Designing a minibinder for a Bacillus group-specific protein

The site on this Bacillus group-specific protein mixes charged and polar side chains with a little exposed hydrophobic surface. Water already suits most of these groups, so a binder must repay the cost of displacing it with well-fitted packing and well-placed polar partners. All structures here are computed, and every effect on binding is a prediction rather than a measurement.

Target sequence: MMNLKKEFNKQAFLEKNGEFSKNKLKDFLISEIEEDTLEDTIIFLKCEIGKENERLKEDLYHGDKYDGIILDGNQYLIKKEGKQAIIIDAISEEHSKETKFTRFELPIDTLLYIIINKDKILEEL

Starting binder sequence: MTKKEAKDYMKEVLRRLEYYKDNPYAQLEILEEAIEYVEREYPGNPDAKKLVKKMRIHQKYIRGLL

Folding the sequences together gives this model.
């Protein structure tokens, strides 16, 4: 395992995901990363691939609309895919049937940095 | 209300919304009735508050389609 400290590069994030992702990341941080969900989100992101069910079974997504290792949320899902996290606005997709502006991705280590430093990141966005 | 109960309840609400997928006004009414029920039956419950928040977000999206 590489123990590289990740920092958030806003420009690189927006170039990869598109300009819409700025407001989506902001909304995700405000709506999903709260005092009572932060620890479980950290556990999910740090958990060894394949071990998530042992700690978080009730918090994982078990529906049939998305495949993979996914942490359930109120509006946003966090899917792990390799070393990437994919954030999905599932409520928007439920109603619009479109995915063009409903998803963004970033490295898991970057997402860990972002959620731990939520207030700082929200000021920079 | 427990985390599992809230998820099961939301799953049932979503099933009802799908049945009425062509009727956004019925969908809004279903959600409002569900919210009223949850708030009445589980006042102050943290998982119920999250469930109500989720149902309100669904209403916002449905209203935006009108």
């Amino acid at each position: 395992m590489m123990n590289l400290k990740k920092e958030f590069n806003k420009q690189a994030f927006l170039e990869k995901n598109g300009e819409f992702s700025k407001n989506k990341l902001k909304d995700f941080l405000i709506s999903e990363i709260e005092e009572d969900t932060l620890e479980d989100t950290i556990i999910f992101l740090k958990c060894e691939i394949g071990k998530e069910n042992e700690r978080l079974k009730e918090d994982l997504y078990h529906g049939d609309k998305y495949d993979g290792i996914i942490l359930d949320g109120n509006q946003y899902l966090i899917k792990k895919e390799g070393k990437q996290a994919i954030i999905i606005d599932a409520i928007s997709e439920e109603h619009s049937k479109e995915t063009k502006f409903t998803r963004f991705e970033l490295p898991i280590d970057t997402l860990l940095y972002i959620i731990i430093n939520k207030d700082k990141i929200l000021e920079e966005l | 209300m427990t985390k599992k109960e809230a998820k099961d309840y939301m799953k049932e609400v979503l099933r009802r919304l799908e049945y009425y997928k062509d009727n956004p006004y019925a969908q809004l009414e279903i959600l409002e009735e569900a919210i009223e029920y949850v708030e009445r039956e589980y006042p102050g419950n943290p998982d119920a508050k999250k469930l109500v928040k989720k149902m309100r977000i669904h209403q916002k999206y449905i209203r935006g389609l009108l």

The starting binder meets the target mainly through helix 3, with further contacts from helix 1. Each candidate makes one or more swaps in the reference, the best binder so far.

1. Would the H58F variant be preferred over the starting reference for engaging the target? Prediction: No; neither is expected to bind better. In helix 3, binder H58 rests against target I91 and hydrogen-bonds to target H95. Phenylalanine gives up that bond but lies against target I91, E94 and H95, while helix 1 loses salt bridges. Gains and losses may cancel, and H58 stays.

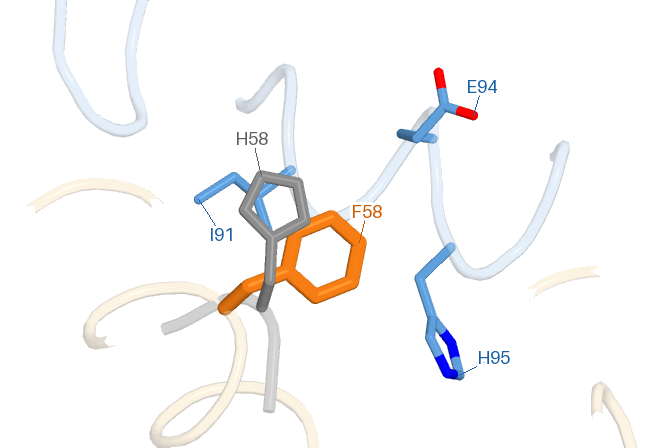
H58F is shown with target I91, E94 and H95, with the old side chain gray, the new one orange and target residues blue. These views use one predicted model apiece and draw its polar contacts as dashes; the discussion ignores those that don't recur across predictions.

2. Is this binder improved by K4M? Prediction: It appears not; modelled binding hardly changes. This helix 1 lysine only grazes target E58, and methionine only grazes target H62, suggesting that neither contributes much.

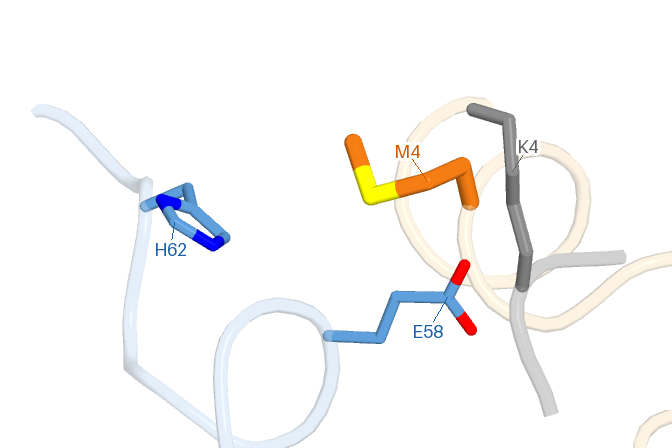
K4M is shown with target E58 and H62.

3. True or false: H58E would boost the binder's affinity for the target. Prediction: False; computed affinity goes down. The candidate cannot be placed reliably, so its contacts are unknown. Since histidine and phenylalanine both serve here, a ring against target I91 plausibly fits better than a negative charge near target E94.

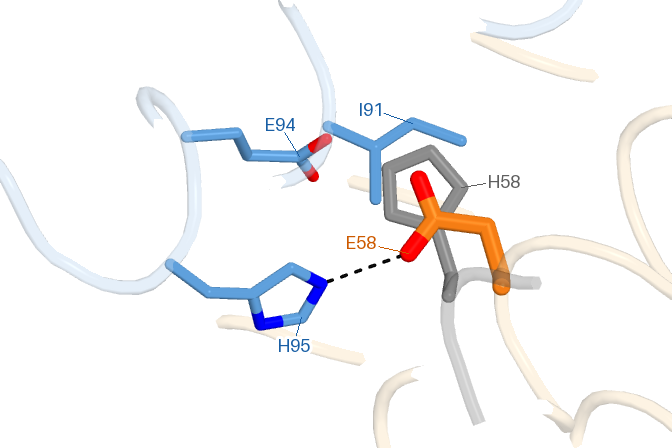
H58E is shown with target I91, E94 and H95.

4. How does I57L alter the interaction between binder and target? Prediction: The modelled interaction is enhanced. In helix 3, isoleucine touches target Q75 and I91, whereas leucine touches target N74 and I91. Moving the branch outward may improve the fit, and leucine generally favors helices, perhaps outweighing polar contacts lost by binder K50 and K53. I57L joins the reference.

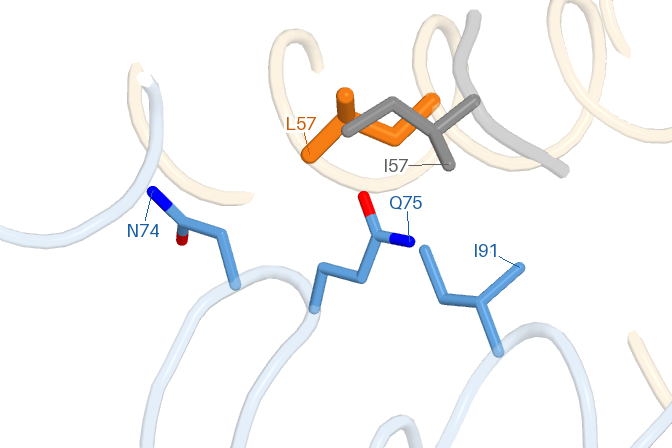
I57L is shown with target N74, Q75 and I91.

5. Do L57F and Y61F strengthen the binder's hold on the target? Prediction: No, predicted binding gets far weaker. In the reference, binder L57 meets target N74 and I91, while binder Y61, a turn along, covers target I91, S92 and H95. No dependable arrangement emerges for the candidate, so contacts cannot divide the blame between added bulk and the missing hydroxyl.

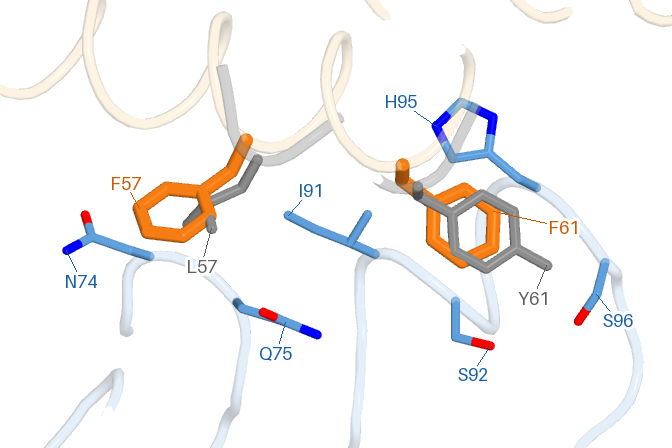
L57F and Y61F are shown with target N74, Q75, I91, S92, H95 and S96.

6. Would L57F alone be preferred over the reference? Prediction: No, the reference is expected to bind better. Phenylalanine keeps leucine's partners, target N74 and I91, and adds target S31 and Q75. Touching more need not mean fitting better, and the rigid ring may crowd this spot. The milder setback hints that Y61F adds harm in candidate 5.

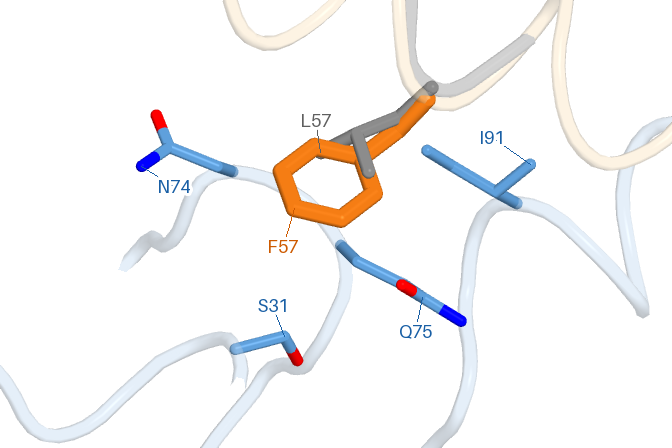
L57F is shown with target S31, N74, Q75 and I91.

7. Is this binder improved by E18Y with L57Y? Prediction: It appears not; modelled binding worsens greatly. In helix 1, binder E18 forms a salt bridge with target K97, which tyrosine merely brushes. Binder Y57 keeps target I91 but exchanges target N74 for S31. The lost charge pair, the bulky ring at 57 or both could be responsible.

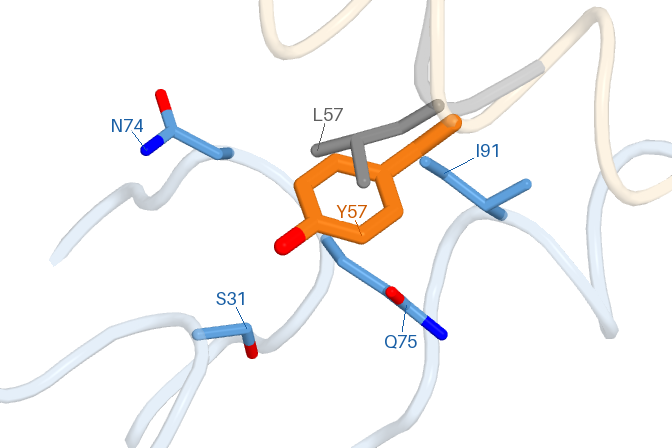
L57Y is shown with target S31, N74, Q75 and I91.

8. True or false: L57E would boost affinity for the target. Prediction: False; computed affinity falls sharply. Glutamate retains the contact with target I91 but loses target N74. Pressing a carboxylate against hydrophobic surface is probably costly, and a new salt bridge from binder K54 to target D72 does not make up the loss.

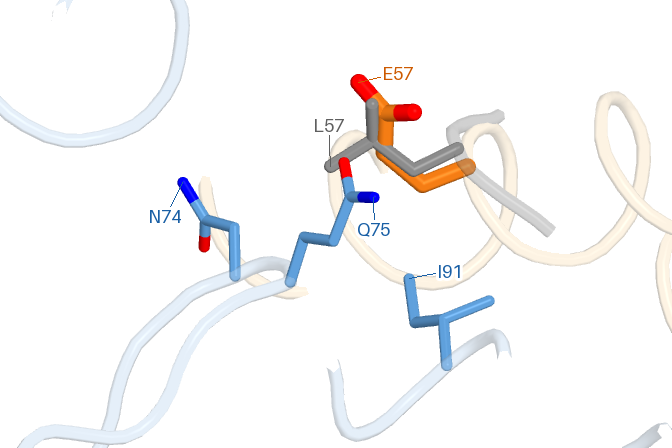
L57E is shown with target N74, Q75 and I91.

9. How do E18D and I62T alter the interaction? Prediction: The modelled interaction is diminished. Aspartate at binder position 18 loses the bridge to target K97, perhaps through shorter reach. In helix 3, threonine scarcely meets target H95, against which isoleucine sits. Other contacts shift too, and neither swap is isolated.

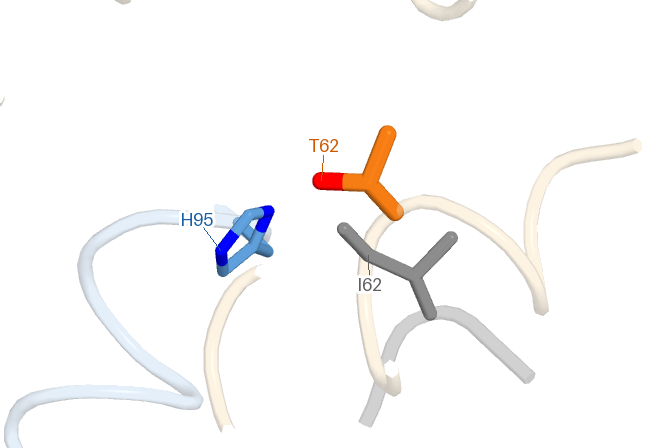
I62T is shown with target H95.

10. Does K60R strengthen the binder's hold on the target? Prediction: Yes, it greatly strengthens predicted binding. This helix 3 lysine has no lasting partner, but arginine forms a salt bridge with target D27 and a hydrogen bond with target Q75. The charge is unchanged, so arginine's reach and broad hydrogen-bonding head probably explain the gain. Although binder L57 loses touch with target I91, K60R joins I57L in the reference.

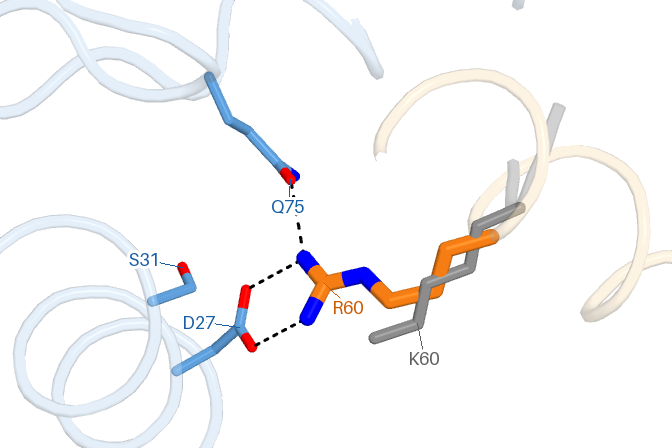
K60R is shown with target D27, S31 and Q75.

11. Would the R60E variant be preferred over the reference? Prediction: No, the reference is expected to bind far better. Glutamate loses the links to target D27 and Q75 and finds no replacement. With lysine's result, this suggests that the position needs both positive charge and suitable geometry.

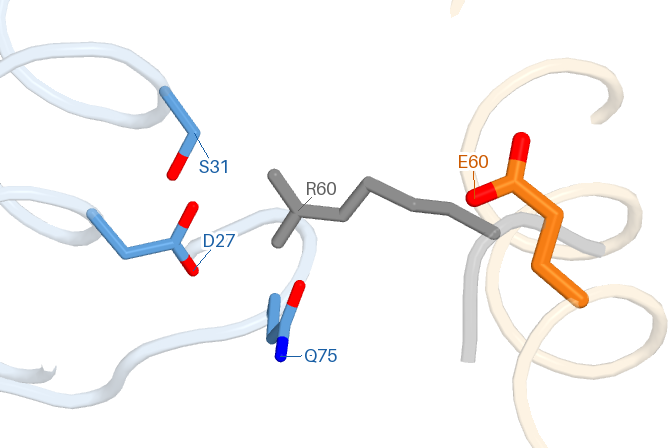
R60E is shown with target D27, S31 and Q75.

12. Is this binder improved by L57R with H58R? Prediction: It appears not; computed binding is much worse. The binder sits differently, with its R57 leaving target N74 to pair with target E34 and D36. Its R58 loses histidine's hold on target I91 and H95. The new salt bridges seem a poor trade for the original seating.

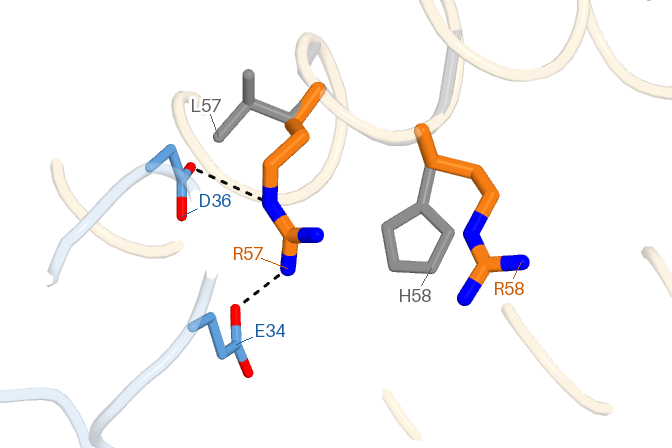
L57R and H58R are shown with target E34 and D36, with the old binder laid onto the new pose.

13. True or false: K53Y would boost affinity for the target. Prediction: False; predicted affinity drops steeply. In helix 3, tyrosine preserves lysine's packing against target N74 but cannot replace its salt bridge to target E34. Binder R60 also lets go of target D27 and Q75, so binder K53 may help position the whole helix.

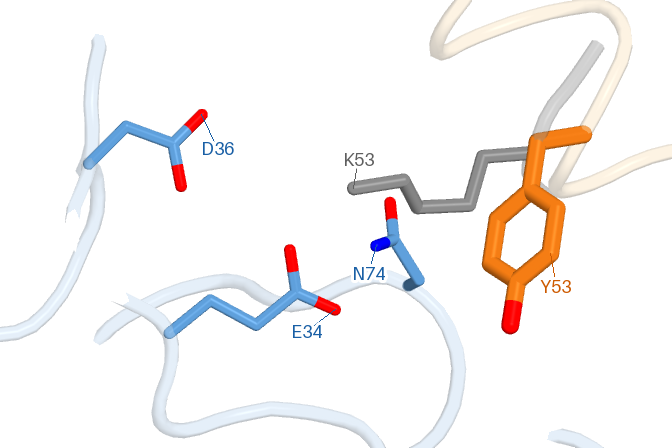
K53Y is shown with target E34, D36 and N74.

14. How do E18L and L57S alter the interaction? Prediction: The modelled interaction is greatly diminished. Binder E18 only skims target K97 in this reference, and leucine there has no stable partner. Binder S57 touches target I91 instead of N74. Losing leucine's hydrophobic bulk at 57 is a plausible cause, though the paired swaps leave this unproven.

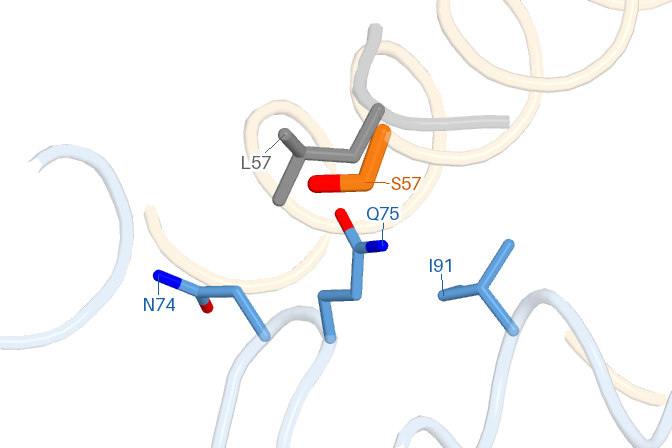
L57S is shown with target N74, Q75 and I91.

15. Does R63E strengthen the binder's hold on the target? Prediction: No, computed binding gets much weaker. Neither side chain at this helix 3 position consistently touches the target, so direct contacts offer no explanation. Binder R60 does lose its bridge to target D27. The new glutamate might compete for that arginine or repel the acidic target surface.

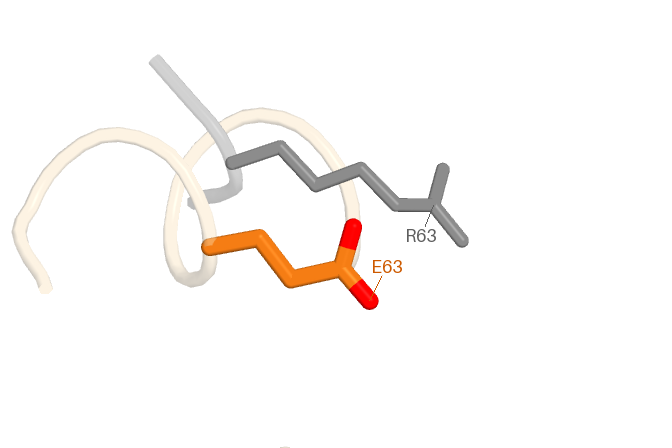
R63E is shown with no target residue close enough to draw.

16. Would the variant with M10L and Q27M be preferred over the reference? Prediction: Yes, it is expected to bind better. Binder position 10, in helix 1, has no persistent target contact before or after. Binder position 27, in helix 2, goes from none to a faint touch on target H95. These contacts explain little; better packing within the binder is possible, but neither swap can take sole credit. Both join the reference.

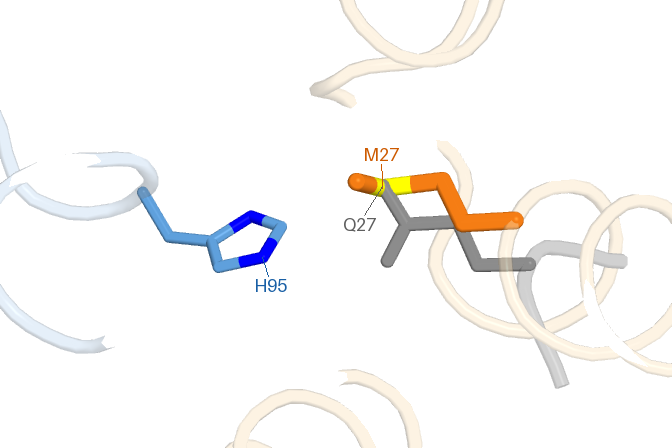
Q27M is shown with target H95.

17. Is this binder improved by K21R with H58R? Prediction: It appears not; modelled binding worsens. Binder loop position 21, previously unengaged, now brushes target E94 and H95. Binder R58 keeps target I91 and bridges to target E94 but lacks histidine's hydrogen bond to target H95, while binder E18 loses its bridge to target K97. Phenylalanine manages without that hydrogen bond, so the missing ring may matter more, although K21R could also contribute.

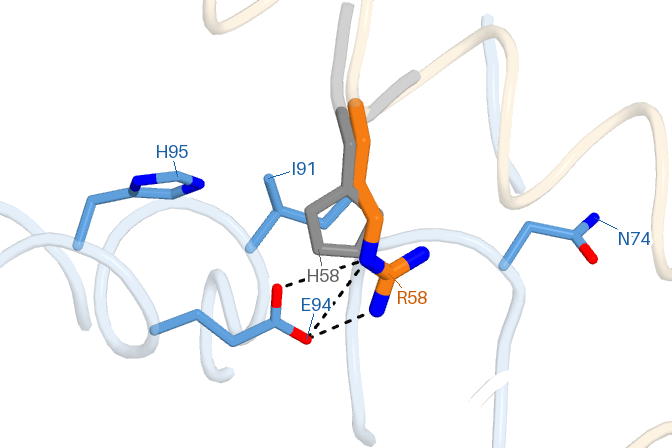
H58R is shown with target N74, I91, E94 and H95.

The best design overall is candidate 16, carrying M10L, Q27M, I57L and K60R. It is predicted to bind far better than the start, and its interface is modelled with confidence.

Final binder sequence: MTKKEAKDYLKEVLRRLEYYKDNPYAMLEILEEAIEYVEREYPGNPDAKKLVKKMRLHQRYIRGLL

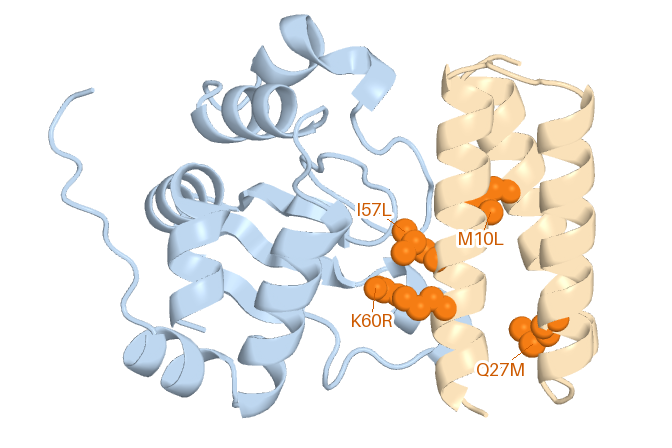
The final complex is shown with the target pale blue, the binder pale orange and side chains that differ from the start as orange spheres.

The predictions favor a binder whose helix 3 combines positive charges with closely fitted packing. Binder K53 pairs with target E34, and arginine at 60, preferred over lysine, engages target D27 and Q75. Between them, leucine at 57 fits against target N74. A ring at 58, histidine or phenylalanine, covers target I91 and H95, alongside binder Y61 and I62, whose individual importance is less certain. From helix 1, binder K3, L14 and E18 meet target E58, E94 and K97 respectively, and binder L10 and M27 are favored as a pair.

The predictions disfavor glutamate at binder positions 57, 58, 60 and 63, tyrosine at 53 and phenylalanine at 57. Tyrosine, serine or arginine at 57 and arginine at 58 also look unpromising, though they appear only in combined swaps. An extra contact or salt bridge seems worthwhile only when the rest of the interface still fits.